The target is a beta-lactamase-inhibitor-like, PepSY-like domain-containing protein from Bacteroidota.

Target sequence, possibly a single domain: MRYELVFPNKIKIADKEVVFPNETVITKIQSLSEVVCFNTSPLESDLDWNNSKTHQIWKERCKNNPSELFCYTINGNLKWKFAEGNVVGFGKIDLEKLTESDFITPEHYKKYMEKYRDKELIEVYSSNWPYDFRYVVDANTGEIYDKIESR

Starting minibinder: SSVERLLKAALEFLEENKGKVMVSLSDLKKIAKKAKVVISENDLEILSNLLKSRWFAKDGKLTADDVKDIARDFIRMNRGFLIRIQ

Here is the predicted structure of the unmutated complex.
Amino acid sequence: MRYELVFPNKIKIADKEVVFPNETVITKIQSLSEVVCFNTSPLESDLDWNNSKTHQIWKERCKNNPSELFCYTINGNLKWKFAEGNVVGFGKIDLEKLTESDFITPEHYKKYMEKYRDKELIEVYSSNWPYDFRYVVDANTGEIYDKIESR
Amino acid sequence: SSVERLLKAALEFLEENKGKVMVSLSDLKKIAKKAKVVISENDLEILSNLLKSRWFAKDGKLTADDVKDIARDFIRMNRGFLIRIQ
Repeated sequence: MRYELVFPNKIKIADKEVVFPNETVITKIQSLSEVVCFNTSPLESDLDWNNSKTHQIWKERCKNNPSELFCYTINGNLKWKFAEGNVVGFGKIDLEKLTESDFITPEHYKKYMEKYRDKELIEVYSSNWPYDFRYVVDANTGEIYDKIESR
Repeated sequence: SSVERLLKAALEFLEENKGKVMVSLSDLKKIAKKAKVVISENDLEILSNLLKSRWFAKDGKLTADDVKDIARDFIRMNRGFLIRIQ
């Protein structure tokens, strides 16, 4: 077992504990070949989304508990932290599942696969109204290889 | 697309539940299941967070145009090199 989610705000990697404030939740964890990446978000499960006053509570909670992406080594050391805004989600880009039909042209597919052949990739979505972005990121280094704007 | 169908169903959900000010992730999962929309858990989480981000930026008010924009924007970002917005 490369990690253990002990509490919603606490993850254990290689006998080291990473602890966040009580109103921060670890929402998604991806174990990759040499790293464990995870996304944090403000706690929302105790909020009444049918109450208009929830907007103010959420606003303050987001200020105090930002949505972030962290990448730790399998030895439990912080390796990099994603720096580009409010992270609204991430996931592994599984190159072996991509086909020519996922691309505009066969040439685009070939160039994409050649560019990333030896890389372990994640996609990272960030949101900073009025702009949302999708990034192609090296899971092991945090290097941004591509940035796709929503507009 | 599955995203467009899902967000259209989310608009109908809001119309049917006049007290709701936001579509939660839990709501979105139920809507996807009821509408038989095949979508990944990861995409649902991203869409839910994009809705909340827009809701936050717009002072707690989410409109039909906002959900249409989110659907279009997500499709563009997710397949920016595969799909052109018409």

Every structure and binding outcome here comes from computation rather than experiment.

Problem: The binder's Asn42, in helix 3, hydrogen-bonds to the target's Lys28, and Arg76, in helix 4, to the backbone of the target's Ser150. What does Asn42Gly/Arg76Ser do?

Solution: The modelled interface deteriorates. Neither smaller residue keeps a steady contact, and the lost hydrogen bonds probably outweigh a new salt bridge from binder Asp59 to target Lys59. Either replacement could be responsible.

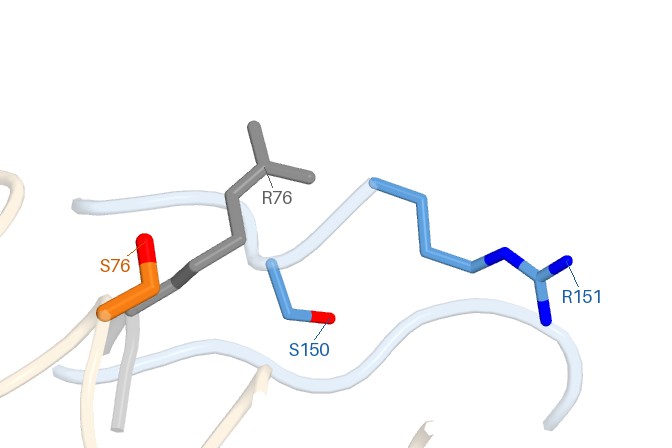
Arg76Ser near the target's Ser150 and Arg151, with the old side chain in gray, the new one in orange and target residues in blue. Each close-up shows one of several predicted models, with close polar atoms joined by dashes; some don't hold up in repeat predictions, and the text doesn't count them.

Problem: Asp59, in a binder loop, only grazes the target's His55. Does Asp59Glu make a difference?

Solution: The prediction is essentially unchanged, and the starting design stays. Glutamate keeps the charge and, despite its extra length, also just brushes His55.

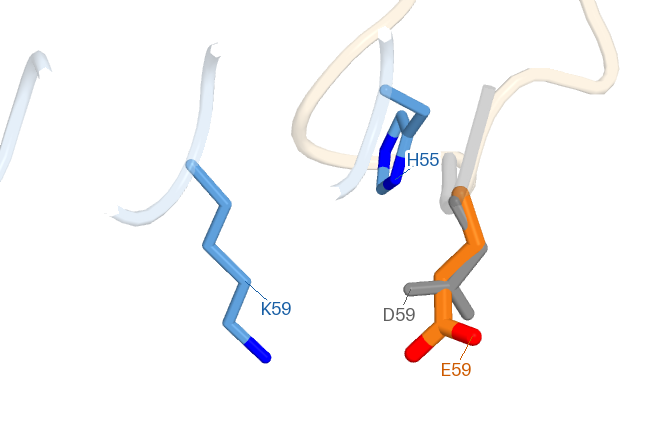
Asp59Glu beside the target's His55 and Lys59.

Problem: Ser48, in binder helix 3, has no steady contact with the target. What about Ser48Ala?

Solution: This variant comes out far ahead in the prediction and becomes the best design so far. Ala48 makes no steady contact either, though binder Phe56 now packs against target His55. The contacts hardly explain so large a gain. Alanine favors helices more than serine does, so it may steady this heavily used helix.

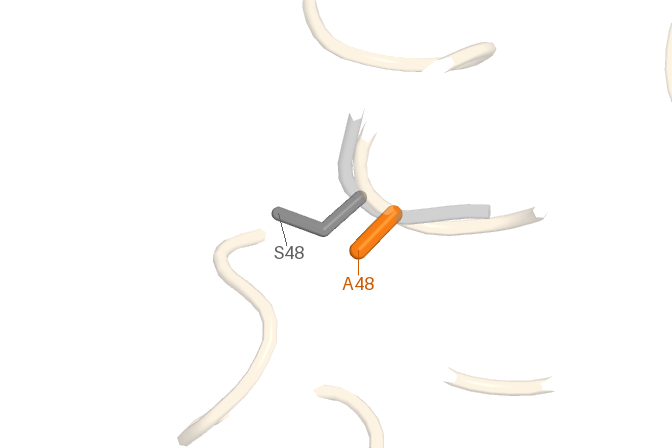
Ser48Ala, with no target residue close enough to draw.

Problem: The binder's Leu50, in helix 3, rests against target Asp132, and its loop residue Phe81 against target Leu98, Phe103 and Tyr112. How does Leu50Lys/Phe81Trp fare?

Solution: The pair is expected to hurt. Lys50 stays against Asp132 and adds a hydrogen bond to target Ser150, but the binder shifts and Trp81 has no steady contact. The larger ring may not fit the hydrophobic patch, although the lysine could share the blame.

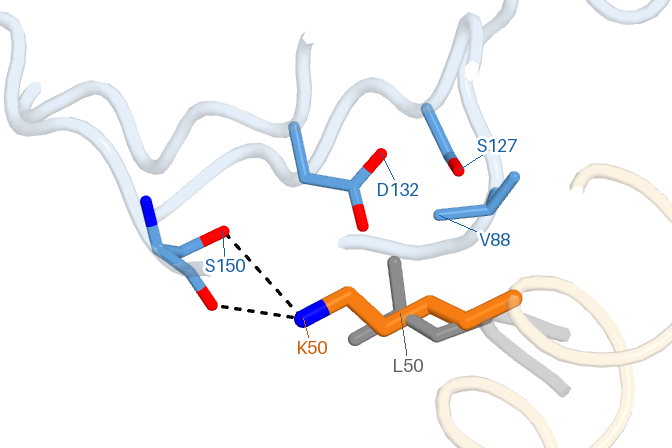
Leu50Lys among the target's Val88, Ser127, Asp132 and Ser150.

Problem: Lys58, at the end of binder helix 3, lies against the target's Trp129. What follows from Lys58Pro?

Solution: The modelled interface deteriorates sharply. Pro58 leaves Trp129 and barely reaches target His55, while binder Phe56 loses its packing and backbone hydrogen bond with that histidine. Proline restricts the backbone and lacks an amide hydrogen, so it may distort the helix end.

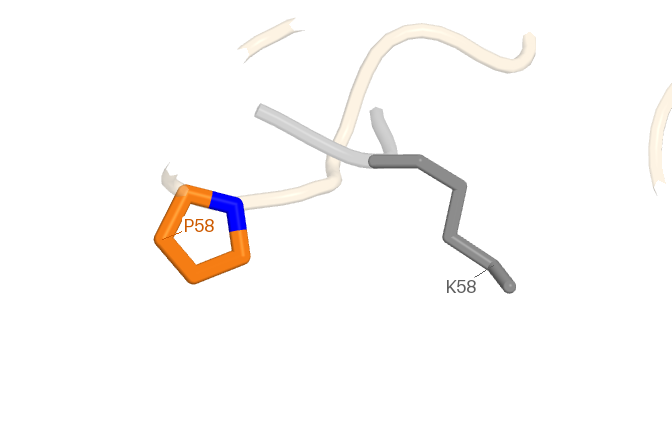
Lys58Pro, with the old binder laid onto the new pose and no target residue near enough to draw.

Problem: The binder's Arg54, in helix 3, also packs against target Trp129. What happens with Arg54Met?

Solution: It is predicted to destabilize the complex greatly. Met54 still touches Trp129, but binder Arg76 loses its hold on target Arg151. Packing alone seems insufficient: a positive charge may matter beside the aromatic ring and the target's nearby Asp132.

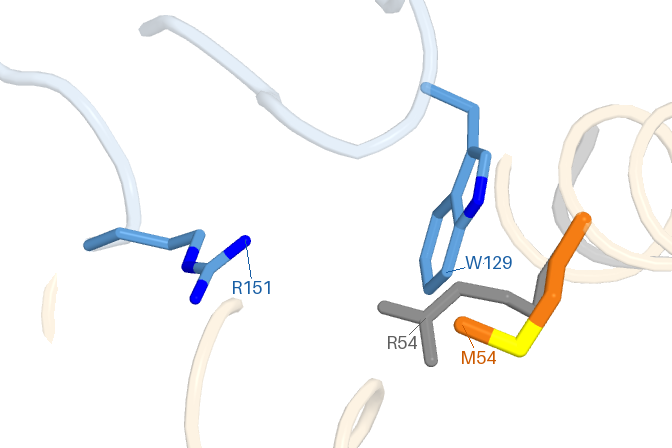
Arg54Met with the target's Trp129 and Arg151.

Problem: Trp55, in binder helix 3, nestles among the target's Trp49, Thr54, His55 and Trp58. What is the effect of Trp55Leu?

Solution: The variant falls far behind in the prediction. Leu55 makes no steady contact, and the backbone hydrogen bond from binder Phe56 to His55 disappears. Leucine is probably too small to span this largely aromatic cluster.

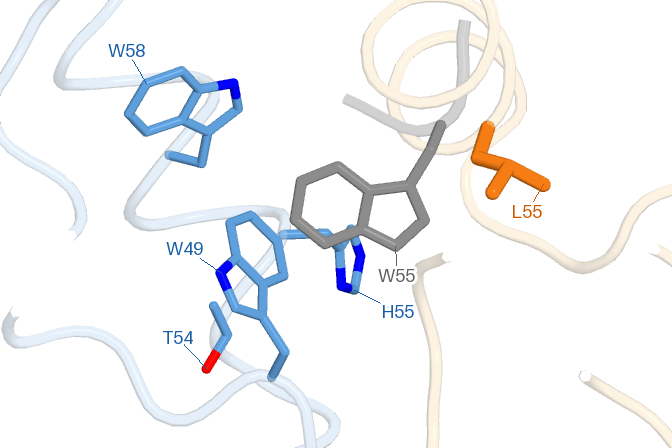
Trp55Leu with the target's Trp49, Thr54, His55 and Trp58.

Problem: Binder Lys58 leans on target Trp129, while Arg79, in a binder loop, has no steady partner. How does Lys58Leu/Arg79Val compare?

Solution: It is expected to hurt badly. Leu58 keeps the Trp129 contact and Val79 grazes target Ile104, but binder Phe56 stops packing on target His55. Proline at 58 lost that packing too, hinting that lysine helps position this stretch, though Arg79Val may contribute.

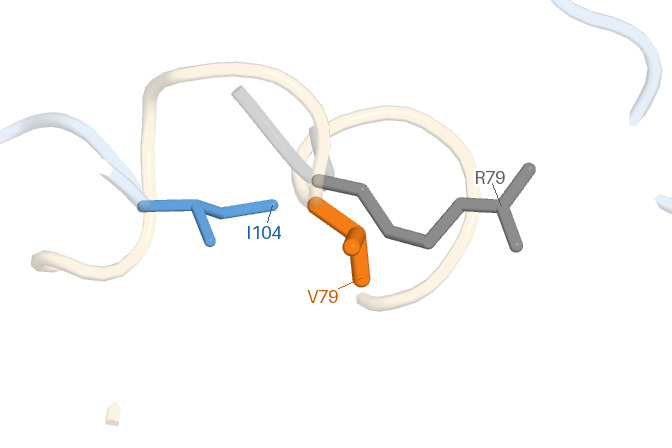
Arg79Val near the target's Ile104.

Problem: Asp73, in binder helix 4, touches target Ser150 and sits near the like-charged target Asp132. Binder Phe81 lies against target Leu98, Phe103 and Tyr112. What does Asp73Ser/Phe81Tyr bring?

Solution: The prediction holds level, so neither replacement is kept. Ser73 removes the like-charge pairing but only skims Asp132 and Ser150. Tyr81 keeps Leu98 and Tyr112 while losing Phe103. A gain and a loss may cancel, or both changes may be neutral.

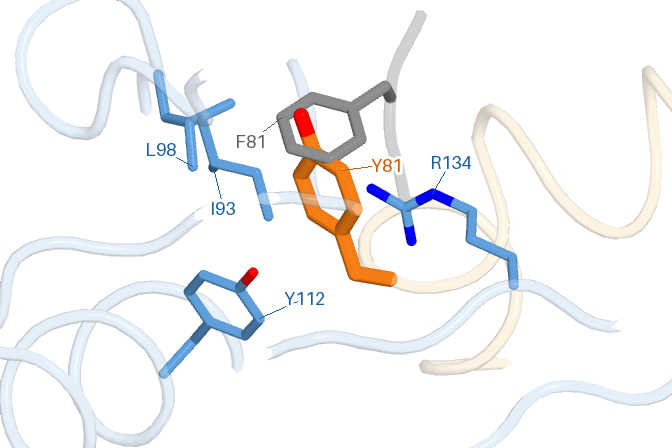
Phe81Tyr with the target's Ile93, Leu98, Tyr112 and Arg134, the old binder laid onto the new pose.

Problem: Lys20, in a binder loop, just brushes the target's Asn50. Does Lys20Arg change anything?

Solution: The modelled interface is about as good as before, and Lys20 stays. Arg20 packs on target Trp49, and binder Val21 forms a backbone hydrogen bond with it. However, binder Lys52 loses that same tryptophan and other contacts slip, which looks like an even trade.

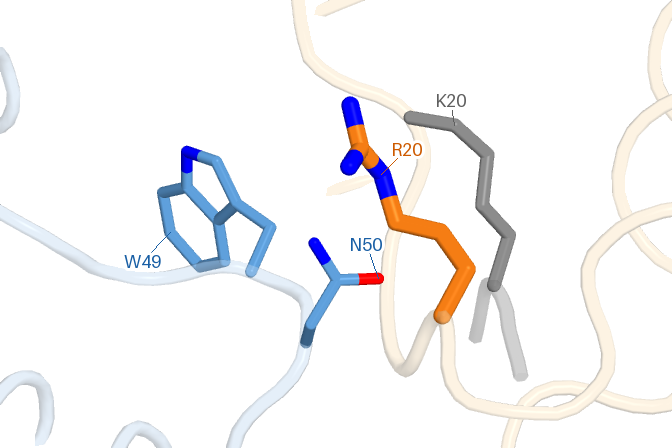
Lys20Arg beside the target's Trp49 and Asn50.

Problem: Phe74, in binder helix 4, packs against Tyr125 on a target strand. What comes of Phe74Val?

Solution: The replacement is predicted to destabilize the complex severely. Val74 has no steady target contact. It is probably too short to reach the tyrosine, and its branched side chain also suits a helix less well.

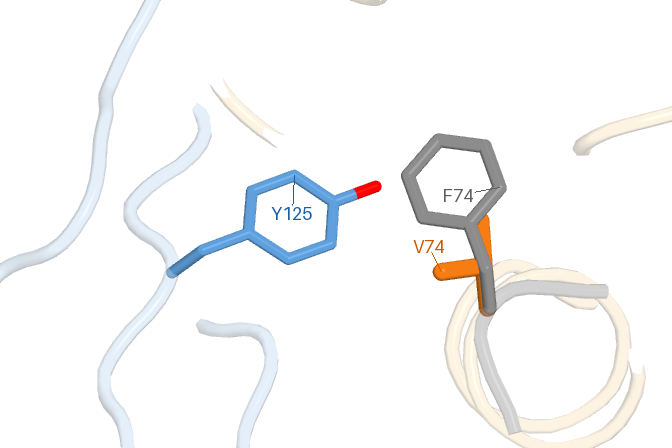
Phe74Val next to the target's Tyr125.

Problem: Binder Lys20 grazes target Asn50, and binder Trp55 contacts target Trp49, Thr54, His55 and Trp58. Where does Lys20Leu/Trp55Leu land?

Solution: It lands far behind in the prediction. Leu20 packs on Trp49 and Asn50 and hydrogen-bonds to the latter through its backbone, but Leu55 holds only His55. Since Trp55Leu alone also fared badly, the missing tryptophan is the likely cause.

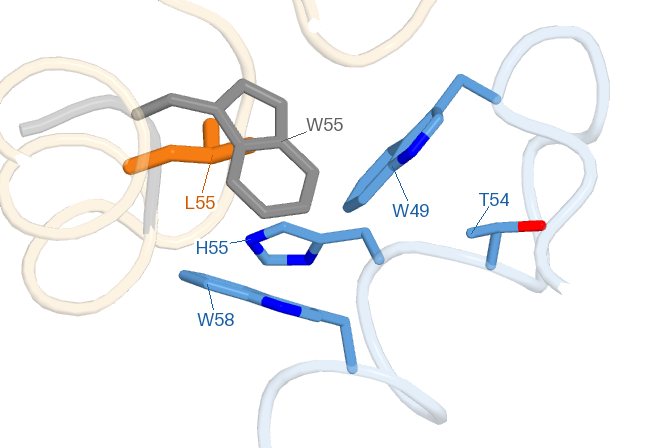
Trp55Leu in this variant, with the target's Trp49, Thr54, His55 and Trp58.

Problem: In binder helix 3, Ile46 packs on target Tyr125, while Lys52 forms a salt bridge with target Glu44 and lies against target Trp49 and Trp58. What does Ile46Met/Lys52Glu do?

Solution: It is expected to hurt greatly. The binder has no reliably predicted placement, so no new contacts can be read. Putting a negative charge opposite Glu44 is a plausible cause, though the methionine's effect cannot be separated.

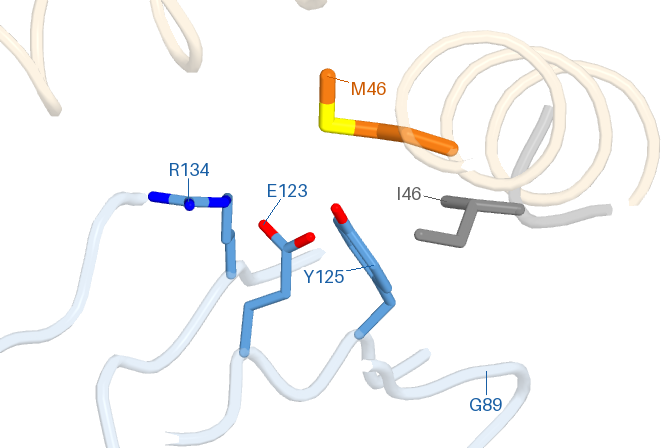
Ile46Met with the target's Gly89, Glu123, Tyr125 and Arg134.

Problem: Ser53, in binder helix 3, hydrogen-bonds to target Ser127, and Ile70, in helix 4, has no steady target contact. How does Ser53Glu/Ile70Val perform?

Solution: The modelled interface improves, and both replacements join Ala48 in the best design so far. Glu53 hydrogen-bonds to target Asn86 and packs along target Val88 and Ser127, while Val70 stays off the target. Glutamate's longer reach may explain the gain, but neither replacement is tested alone.

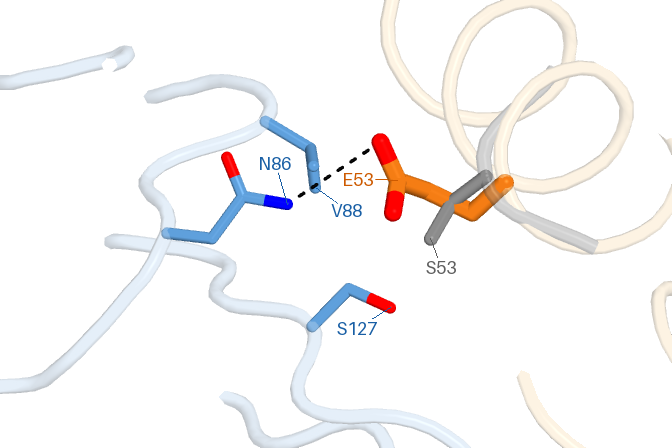
Ser53Glu with the target's Asn86, Val88 and Ser127.

Problem: Binder Asp73 still touches target Ser150 and faces the negative charge of target Asp132. Ile85, in the binder's tail, has no steady partner. What about Asp73Ser/Ile85Leu?

Solution: The pair is predicted to stabilize the complex and is carried forward. Ser73 now hydrogen-bonds to Asp132, binder Asn42 gains a hydrogen bond to the backbone of target Phe90, and Leu85 makes no steady contact. Trading repulsion for a hydrogen bond is a reasonable explanation. Still, Asp73Ser brought no net gain alongside Phe81Tyr, so the accompanying replacements may matter.

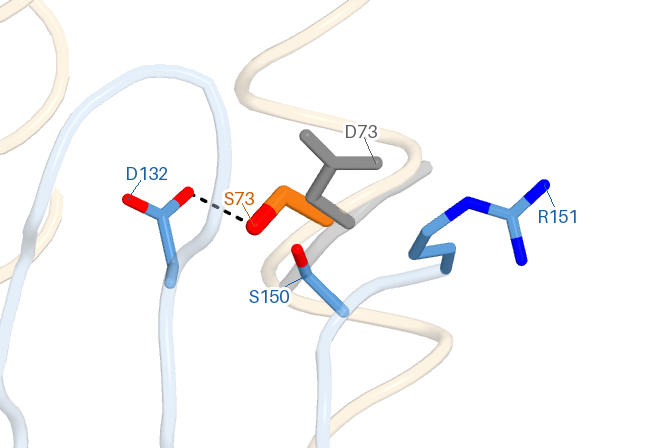
Asp73Ser with the target's Asp132, Ser150 and Arg151.

Problem: Binder Lys52 pairs with target Glu44 and packs against target Trp49 and Trp58. What is the result of Lys52Met?

Solution: The modelled interface deteriorates markedly. Met52 keeps both tryptophan contacts but cannot form the salt bridge, and several contacts elsewhere drop away. Together with the Lys52Glu variant, this suggests the position needs its positive charge.

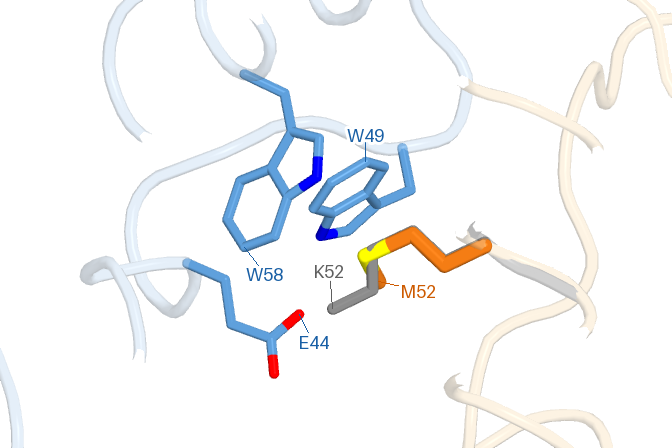
Lys52Met with the target's Glu44, Trp49 and Trp58.

The best design overall carries Ser48Ala/Ser53Glu/Ile70Val/Asp73Ser/Ile85Leu. It comes out far ahead of the start in the prediction, with a confidently modelled interface.

Final sequence: SSVERLLKAALEFLEENKGKVMVSLSDLKKIAKKAKVVISENDLEILANLLKERWFAKDGKLTADDVKDVARSFIRMNRGFLIRLQ

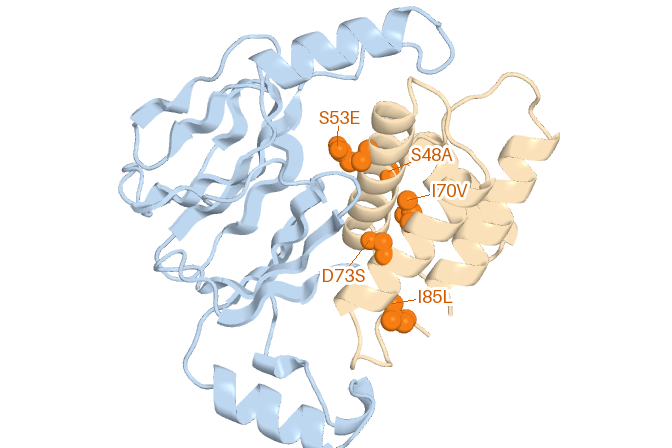
The whole final complex, with the target in pale blue, the binder in pale orange and the side chains that differ from the start as orange spheres.

For this target, the predictions favor an interface carried by binder helices 3 and 4. They favor large aromatic side chains: Trp55 against the target's Trp49, His55 and Trp58, and Phe74 against its Tyr125. They also favor long, positive ones: Lys52 opposite the target's Glu44, and Arg54 and Lys58 beside its Trp129. Alanine is preferred to serine at binder position 48, away from the contact surface.

With less certainty, since these changes came in pairs, the predictions favor glutamate at 53 reaching target Asn86, a small neutral hydrogen-bonding residue at 73 facing target Asp132, and keeping Asn42, Arg76 and Phe81. Conservative swaps at 20 and 59 make little predicted difference. The changes to avoid are shrinking the aromatic anchors, removing the positive charges at 52, 54 or 58, and putting proline at the end of helix 3.